The binder covers a patch of β-strands on its target, along with a short connecting loop and the edge of a neighboring helix. That target is a PTS EIIB type-1 domain-containing protein from Mycoplasmopsis agassizii, and the binder is a 117-residue nanobody.

Target sequence: MNKFTKILARILNFLTFGKLRKKALETNTYQLDVNVKTSFEYQELLDNLGGKDNLINAEASLSKIKFYLKDKKLVNLEQIKKYPDVTGTLESSNAVTIIIGNAARVITQKINEELNNGNN

Starting nanobody: QVQLVESGGGLVQSGDSLRLSCTASGRTISGFDLGWYRQAPGKRRELVADIWPNGEPAYADSVKGRFTISRDNTKDTVYLQMNSLKPEDTAVYYCNAEDLDTGEQYWGKGTQVTVSS

Predicted structure:
């Protein structure tokens, strides 16, 4: 294969990858980690939890995240329940739990890292 | 291996109370997330309540104020006290235990709760 043919093949592969990326965006999927995607943007989840300033910390199981909150009344739980990834929610006195599947630990790590880094 | 056995289901009237129990055997479950799920006919299984190792209970909106989950780690048992039962609470209730370190899950076979009006 000559140099021109190799360049053309690379351009065609790039265009095909671009179509796959566009299709993923049309299905409302967002990359959180190399192996983890969600139907919502991370910042949208934070906003529906009442913003970063409303979060104390988070804990995860395999499929659940428990968000410890300063004020549960700031949580828009109805919007969170609409995320296709979320199959259930629980409330405790100072926390909200969501069932979200394999994204649970990645989201929890990202939240706790941001809370630690942004406390100043 | 953990085996979970539920008990306490039955047929009751609207407004009645029931207490479900789920006892684990095989190993201690003190480090586990313990939960109650239910599945009504034609519906998906849904999480009703859970209680993590720190003892903090949490509830689905549909049962908050009526149901109480608790655990007794010395007996390897989780309970669901169900008050003010409604026909909508009719379902098979399943006990679930998840090891928070490994993600291994264990399920009971379920106990039927039927609430008539």
């Amino acid at each position: 294969m000559n140099k021109f043919t190799k360049i053309l093949a690379r351009i065609l592969n790039f265009l095909t990858f671009g179509k796959l990326r566009k299709k993923a965006l049309e299905t409302n999927t967002y990359q959180l980690d190399v192996n983890v995607k969600t139907s919502f943007e991370y910042q949208e989840l934070l906003d529906n939890l009442g913003g970063k300033d409303n979060l104390i910390n988070a804990e995860a199981s395999l499929s659940k995240i428990k968000f410890y909150l300063k004020d549960k009344k700031l949580v828009n739980l109805e919007q969170i329940k609409k995320y296709p990834d979320v199959t259930g929610t629980l409330e405790s006195s100072n926390a909200v739990t969501i069932i979200i599947g394999n994204a649970a630990r990645v989201i929890t790590q990202k939240i706790n890292e941001e809370l630690n880094n942004g406390n100043n | 291996q953990v085996q979970l056995v539920e008990s306490g289901g039955g047929l009751v009237q609207s407004g009645d109370s029931l207490r479900l129990s789920c006892t684990a055997s095989g190993r201690t479950i003190s480090g586990f997330d313990l939960g109650w799920y239910r599945q009504a006919p034609g519906k998906r299984r849904e999480l009703v309540a859970d209680i993590w190792p720190n003892g903090e209970p949490a509830y689905a909106d549909s049962v908050k104020g009526r149901f109480t989950i608790s655990r007794d780690n010395t007996k390897d048992t989780v309970y669901l006290q169900m008050n003010s039962l409604k026909p909508e609470d009719t379902a098979v209730y399943y006990c679930n235990a998840e090891d928070l370190d490994t993600g291994e899950q264990y399920w009971g076979k379920g106990t039927q709760v039927t609430v008539s009006s």

Every structure here is predicted and every outcome comes from comparing modelled interfaces, so nothing is measured. Numbering runs sequentially along each chain, without an antibody scheme.

At the start, binder D33 in CDR1 and D50 in CDR2 form salt bridges with target K64, while framework residue L47 rests against target K64, L90 and I99. More of CDR2 lies along the strands, and CDR3 reaches the target's S61–S63 loop and helical R105. Each trial edits the current lead, initially this design.

Problem: What do D33M and Y59L do to binding?

Solution: Nothing notable; predicted binding holds steady, and neither edit is kept. Binder M33 trades the salt bridge for packing against target S61 and K64, which may compensate. In CDR2, position 59 bonds to target E91 backbone to backbone, something leucine can also do.

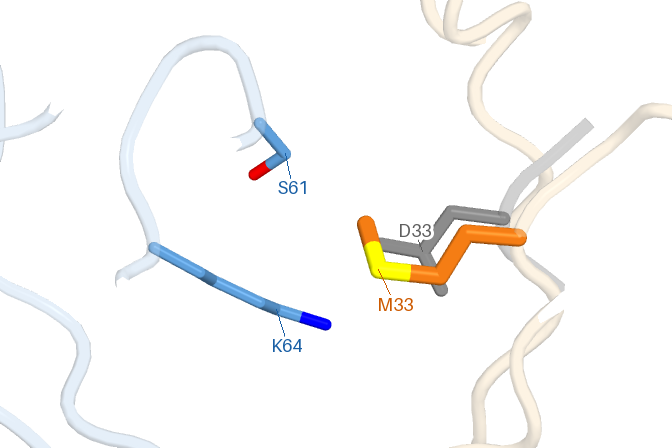
D33M beside target S61 and K64, with the old side chain gray, the new one orange and target residues blue. Here and below, any dashes link polar atoms that lie close in one sampled model; the text follows the consensus of the predictions, so the two can differ.

Problem: Do the CDR2 edits W52N and N54W push affinity up or down?

Solution: Far down, by prediction, leaving no reliable docking arrangement. Binder W52 spreads across target E59, A60, S61 and K66, whereas binder N54 only grazes target Y68. A ring at that peripheral position probably cannot replace the central one.

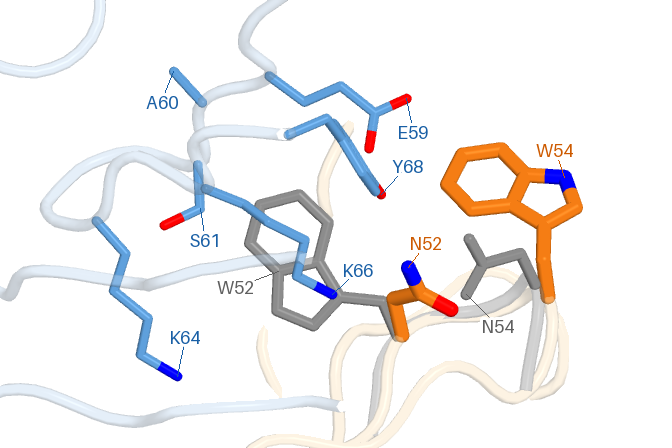
W52N and N54W laid onto the earlier pose, near target E59, S61, K66 and Y68.

Problem: Should you prioritize L100K with D101P, both in CDR3?

Solution: No; predicted binding falls. Binder K100 keeps the backbone hydrogen bond to target R105 but loses leucine's contact with target S61. Position 101 only brushes target R105 either way. Lost packing or a proline-constrained loop could be responsible.

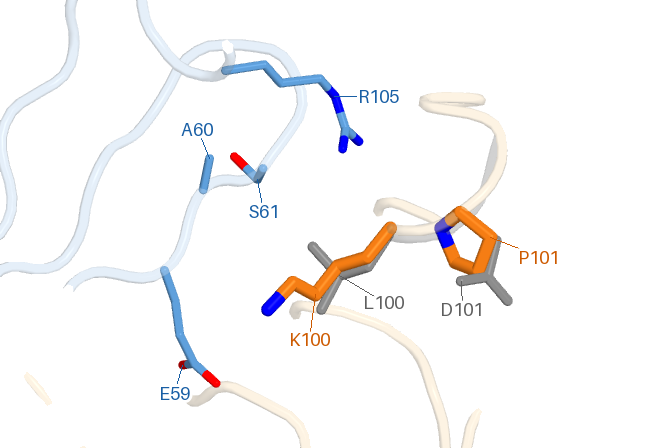
L100K and D101P with target E59, A60, S61 and R105.

Problem: Is L100F with D101Q a neutral change?

Solution: No, it is predicted to be detrimental. Binder F100 retains leucine's contacts and adds target A60, while binder Q101 stays marginal. Farther off, binder E56 and A58 stop packing against target S92, suggesting that the pair of edits shifts how the nanobody sits.

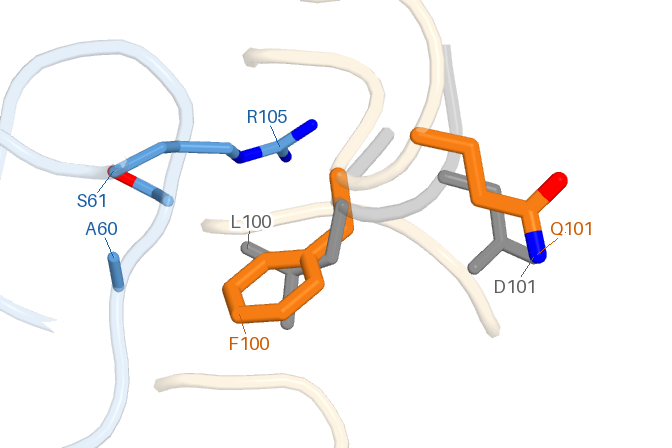
L100F and D101Q with target A60, S61 and R105.

Problem: What happens to binding with A58D and E98F?

Solution: Predicted binding weakens sharply, and the complex becomes uncertain. In CDR2, A58 nestles against target L90 and S92, a potentially awkward place for a charge. In CDR3, E98 hydrogen-bonds to the backbone of target L62, which a phenylalanine side chain cannot do. Either edit could be costly.

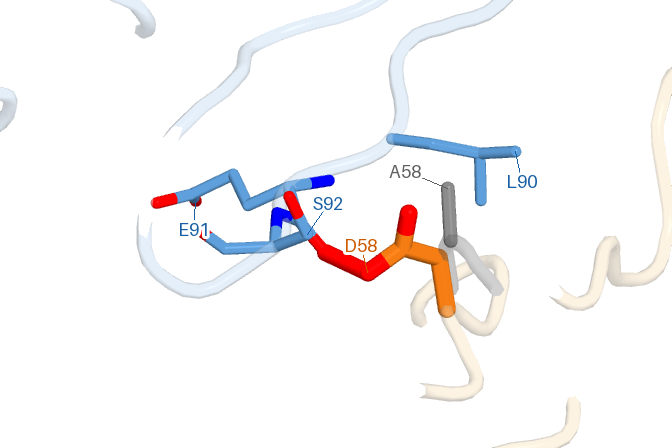
A58D beside target L90, E91 and S92.

Problem: Which way do D50Y, E56L, Y59I and E98I move affinity?

Solution: Steeply down in the model, with no dependable placement of the binder. The edits remove acids that engage target K64 (from binder D50), S92 (from binder E56) and the L62 backbone (from binder E98). These partners plausibly need polar contacts more than added hydrophobic surface.

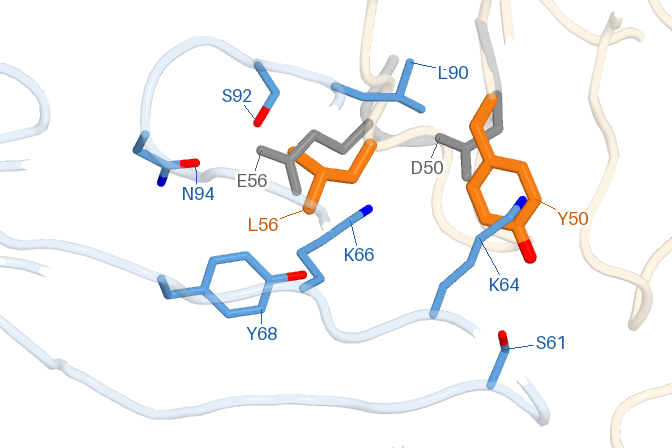
D50Y and E56L laid onto the earlier pose, near target K64, L90 and S92.

Problem: Does Y59R with E98M deserve priority?

Solution: No; expected binding drops a long way, and no convincing complex emerges. Arginine could still supply the backbone bond to target E91, so suspicion falls on binder M98. Methionine is close to glutamate in size but lacks the carboxylate that holds the target loop.

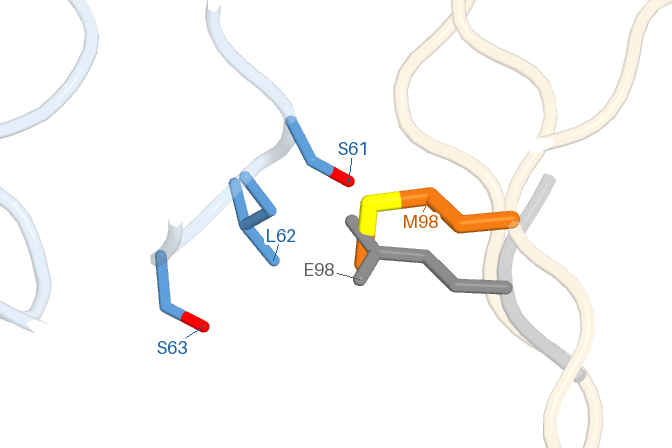
E98M beside target S61, L62 and S63.

Problem: Are D33E and L100I neutral for binding?

Solution: No, the prediction is worse. The longer binder E33 keeps its salt bridge to target K64 and adds a hydrogen bond to target S61, but binder D50 loses its own bridge. Binder I100 gives up both the packing against target S61 and the backbone bond to target R105. Even conservative swaps can apparently upset this geometry.

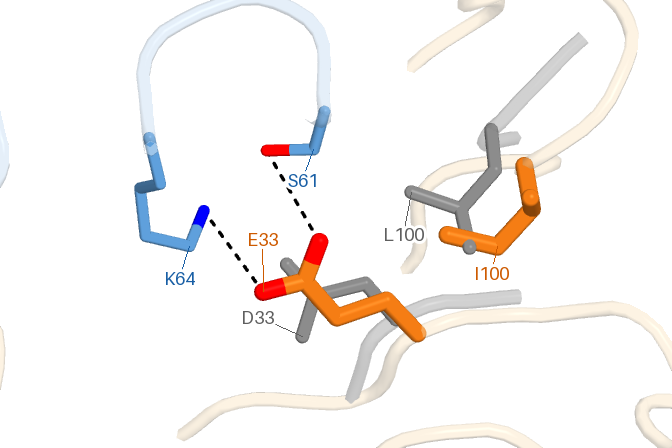
D33E and L100I with target S61 and K64.

Problem: What effect do the CDR2 edits E56D and Y59G have?

Solution: They strengthen predicted binding, and this design becomes the current lead. The shorter binder D56 loses its hydrogen bond and packing with target S92, while binder G59 preserves the backbone bond to target E91. Binder W52 gains contact with target K64. Smaller residues may let CDR2 settle better, although the contacts do not clearly explain the gain.

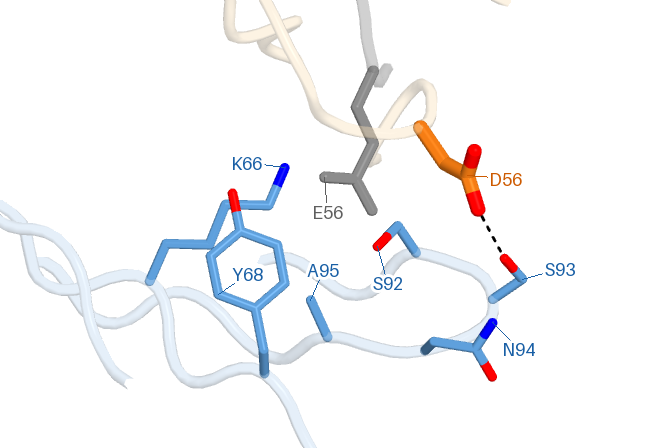
E56D near target K66, S92, S93 and N94.

Problem: Do G55F and P57D raise or lower affinity?

Solution: Neither, it seems from the prediction, so the current lead stays. Both sit at the margin in CDR2: position 55 finds no lasting partner, and position 57 only skims target E91 and S92 before and after. Binder A58 picks up contact with target E91 without evident benefit.

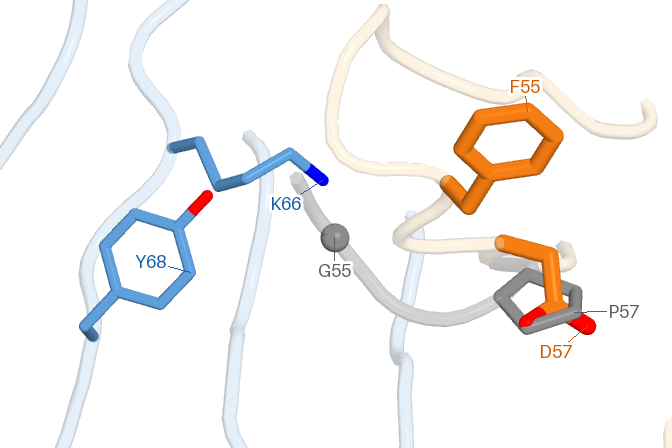
P57D and G55F with target K66 and Y68.

Problem: Would you prioritize a binder carrying D56Q, A58N, G59R and T102M?

Solution: No; computed binding falls heavily. Yet binder Q56 gains hydrogen bonds to target S92 and N94, and binder N58 bonds to target S92 while still touching target L90. Binder R59 keeps its backbone bond, and M102 in CDR3 has no steady partner. The contacts do not explain the loss, though new hydrogen bonds need not repay the cost of shedding water.

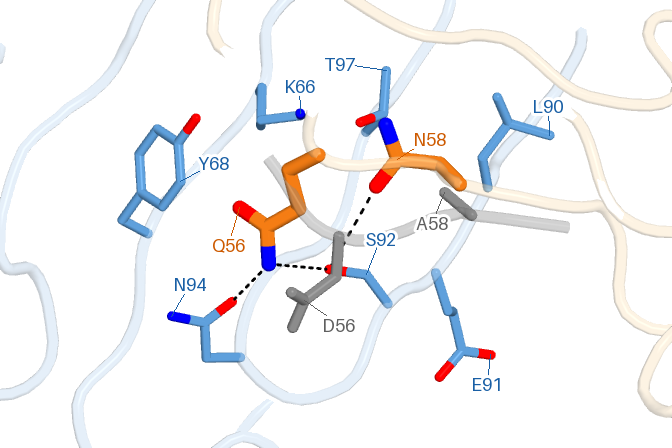
D56Q and A58N near target L90, S92 and N94.

Problem: Is the combination of G31N, W52F, G103E and E104R neutral?

Solution: No, it is predicted to be beneficial, and all four edits join the current lead. In CDR3, E103 lies against target L62 and R105 and forms a salt bridge with the arginine, where glycine hardly made contact. Binder F52 keeps all of tryptophan's partners, N31 in CDR1 has no steady contact, and R104 in CDR3 just reaches target L62.

Elsewhere, binder D33 gains a hydrogen bond to target S61, and binder D50 shifts its packing from target L90 to K64. The new salt bridge is an appealing explanation, but no edit is tested alone.

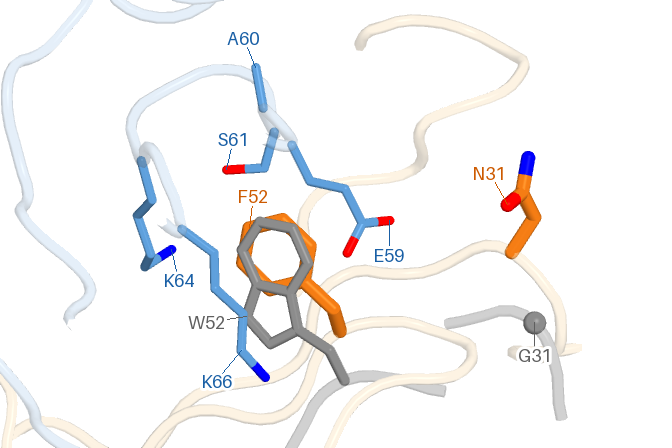
W52F and G31N with target E59, A60, S61, K64 and K66.

Problem: What do F52A, D56Q, A58N and G59Y do to binding?

Solution: They greatly weaken it in the model, leaving the binder's position unresolved. Alanine probably cannot cover the surface under binder F52. The edits also alter binder D56, whose backbone now bonds to target K66, and put a larger polar group beside target L90.

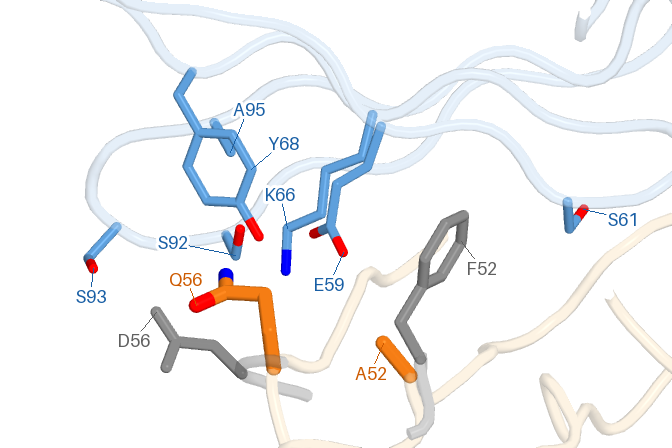
F52A and D56Q laid onto the earlier pose, near target E59, S61, K66 and S92.

Problem: Does affinity go up or down with D33Y, D50E, N96F and L100F?

Solution: Down by a lot, as predicted without any trustworthy bound arrangement. One acid facing target K64 disappears and another lengthens. Rings also replace binder N96, a CDR3 residue at that lysine's fringe, and binder L100, beside target S61. Crowding and lost charge pairing are both plausible.

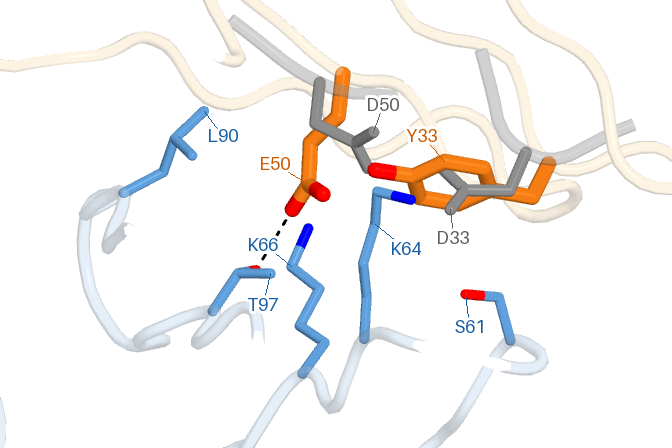
D50E and D33Y near target S61, K64 and L90.

Problem: Should F52Y, N96K, L100I and E103K be a priority?

Solution: No; predicted binding plunges, and the docking becomes doubtful. Binder K103 puts a positive charge where an acid paired with target R105, and binder K96 adds another near target K64. Repulsion is likely, though the edits at packing positions 52 and 100 may contribute.

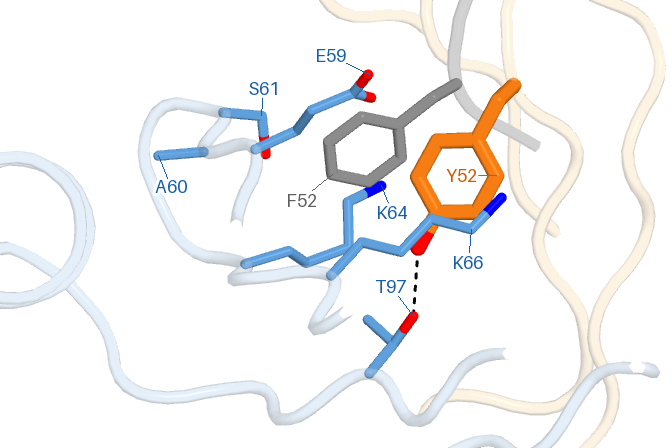
F52Y near target E59, A60, S61, K66 and T97.

Problem: Are F52Y and L100F neutral together?

Solution: No, they are predicted to be strongly detrimental. Binder Y52 hydrogen-bonds to the backbone of target E59 and S61 but loses packing against target S61 and K64. Binder F100 keeps target S61 and adds packing and a backbone bond with target R105. The hydroxyl may displace the ring, but F100 also features in an earlier loss, so the cause remains open.

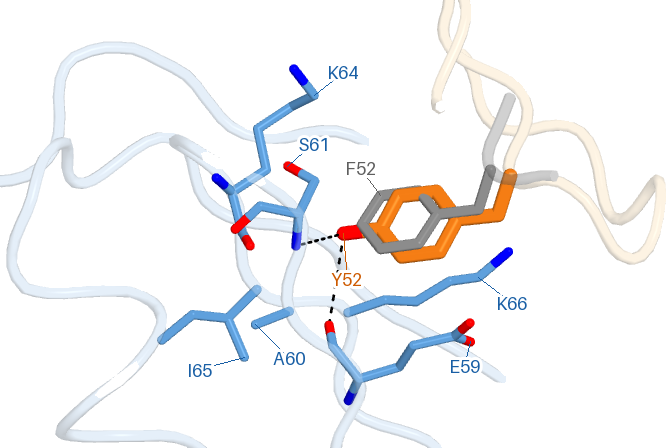
F52Y near target E59, S61, K64, I65 and K66.

The best design carries G31N, W52F, E56D, Y59G, G103E and E104R. It is predicted to bind far better than the start, with a confidently modelled interface.

Final nanobody: QVQLVESGGGLVQSGDSLRLSCTASGRTISNFDLGWYRQAPGKRRELVADIFPNGDPAGADSVKGRFTISRDNTKDTVYLQMNSLKPEDTAVYYCNAEDLDTERQYWGKGTQVTVSS

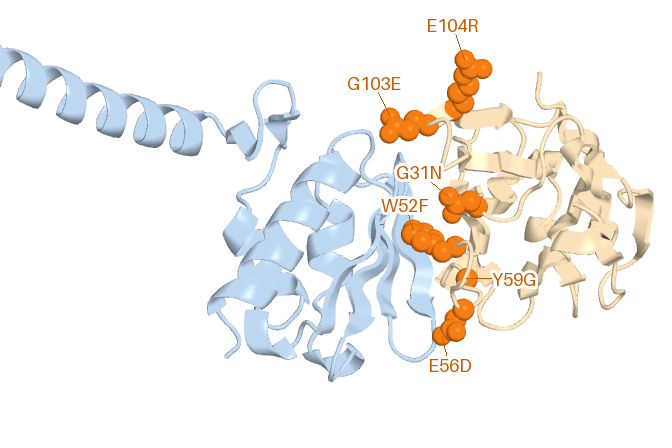
The final complex, with the target pale blue, the binder pale orange and side chains that differ from the start as orange spheres.

The predictions favor acids facing this target's basic residues: binder D33, D50 and E98 around target K64, and binder E103 against target R105. Binder E98 also hydrogen-bonds to the target's S61–S63 loop, and every design replacing it fares much worse. For packing, they favor phenylalanine or tryptophan at binder position 52, leucine at 100 and a small alanine at 58, alongside the unedited L47. Binder position 59 works through its backbone, so glycine suffices, and a short aspartate suits 56.

Because the edits come in groups, the warnings are inferences. The predictions discourage hydrophobic replacements at binder position 98, small residues or tyrosine at 52, larger polar groups at 58, changes to 50 or 100, and lysines facing target K64 or R105.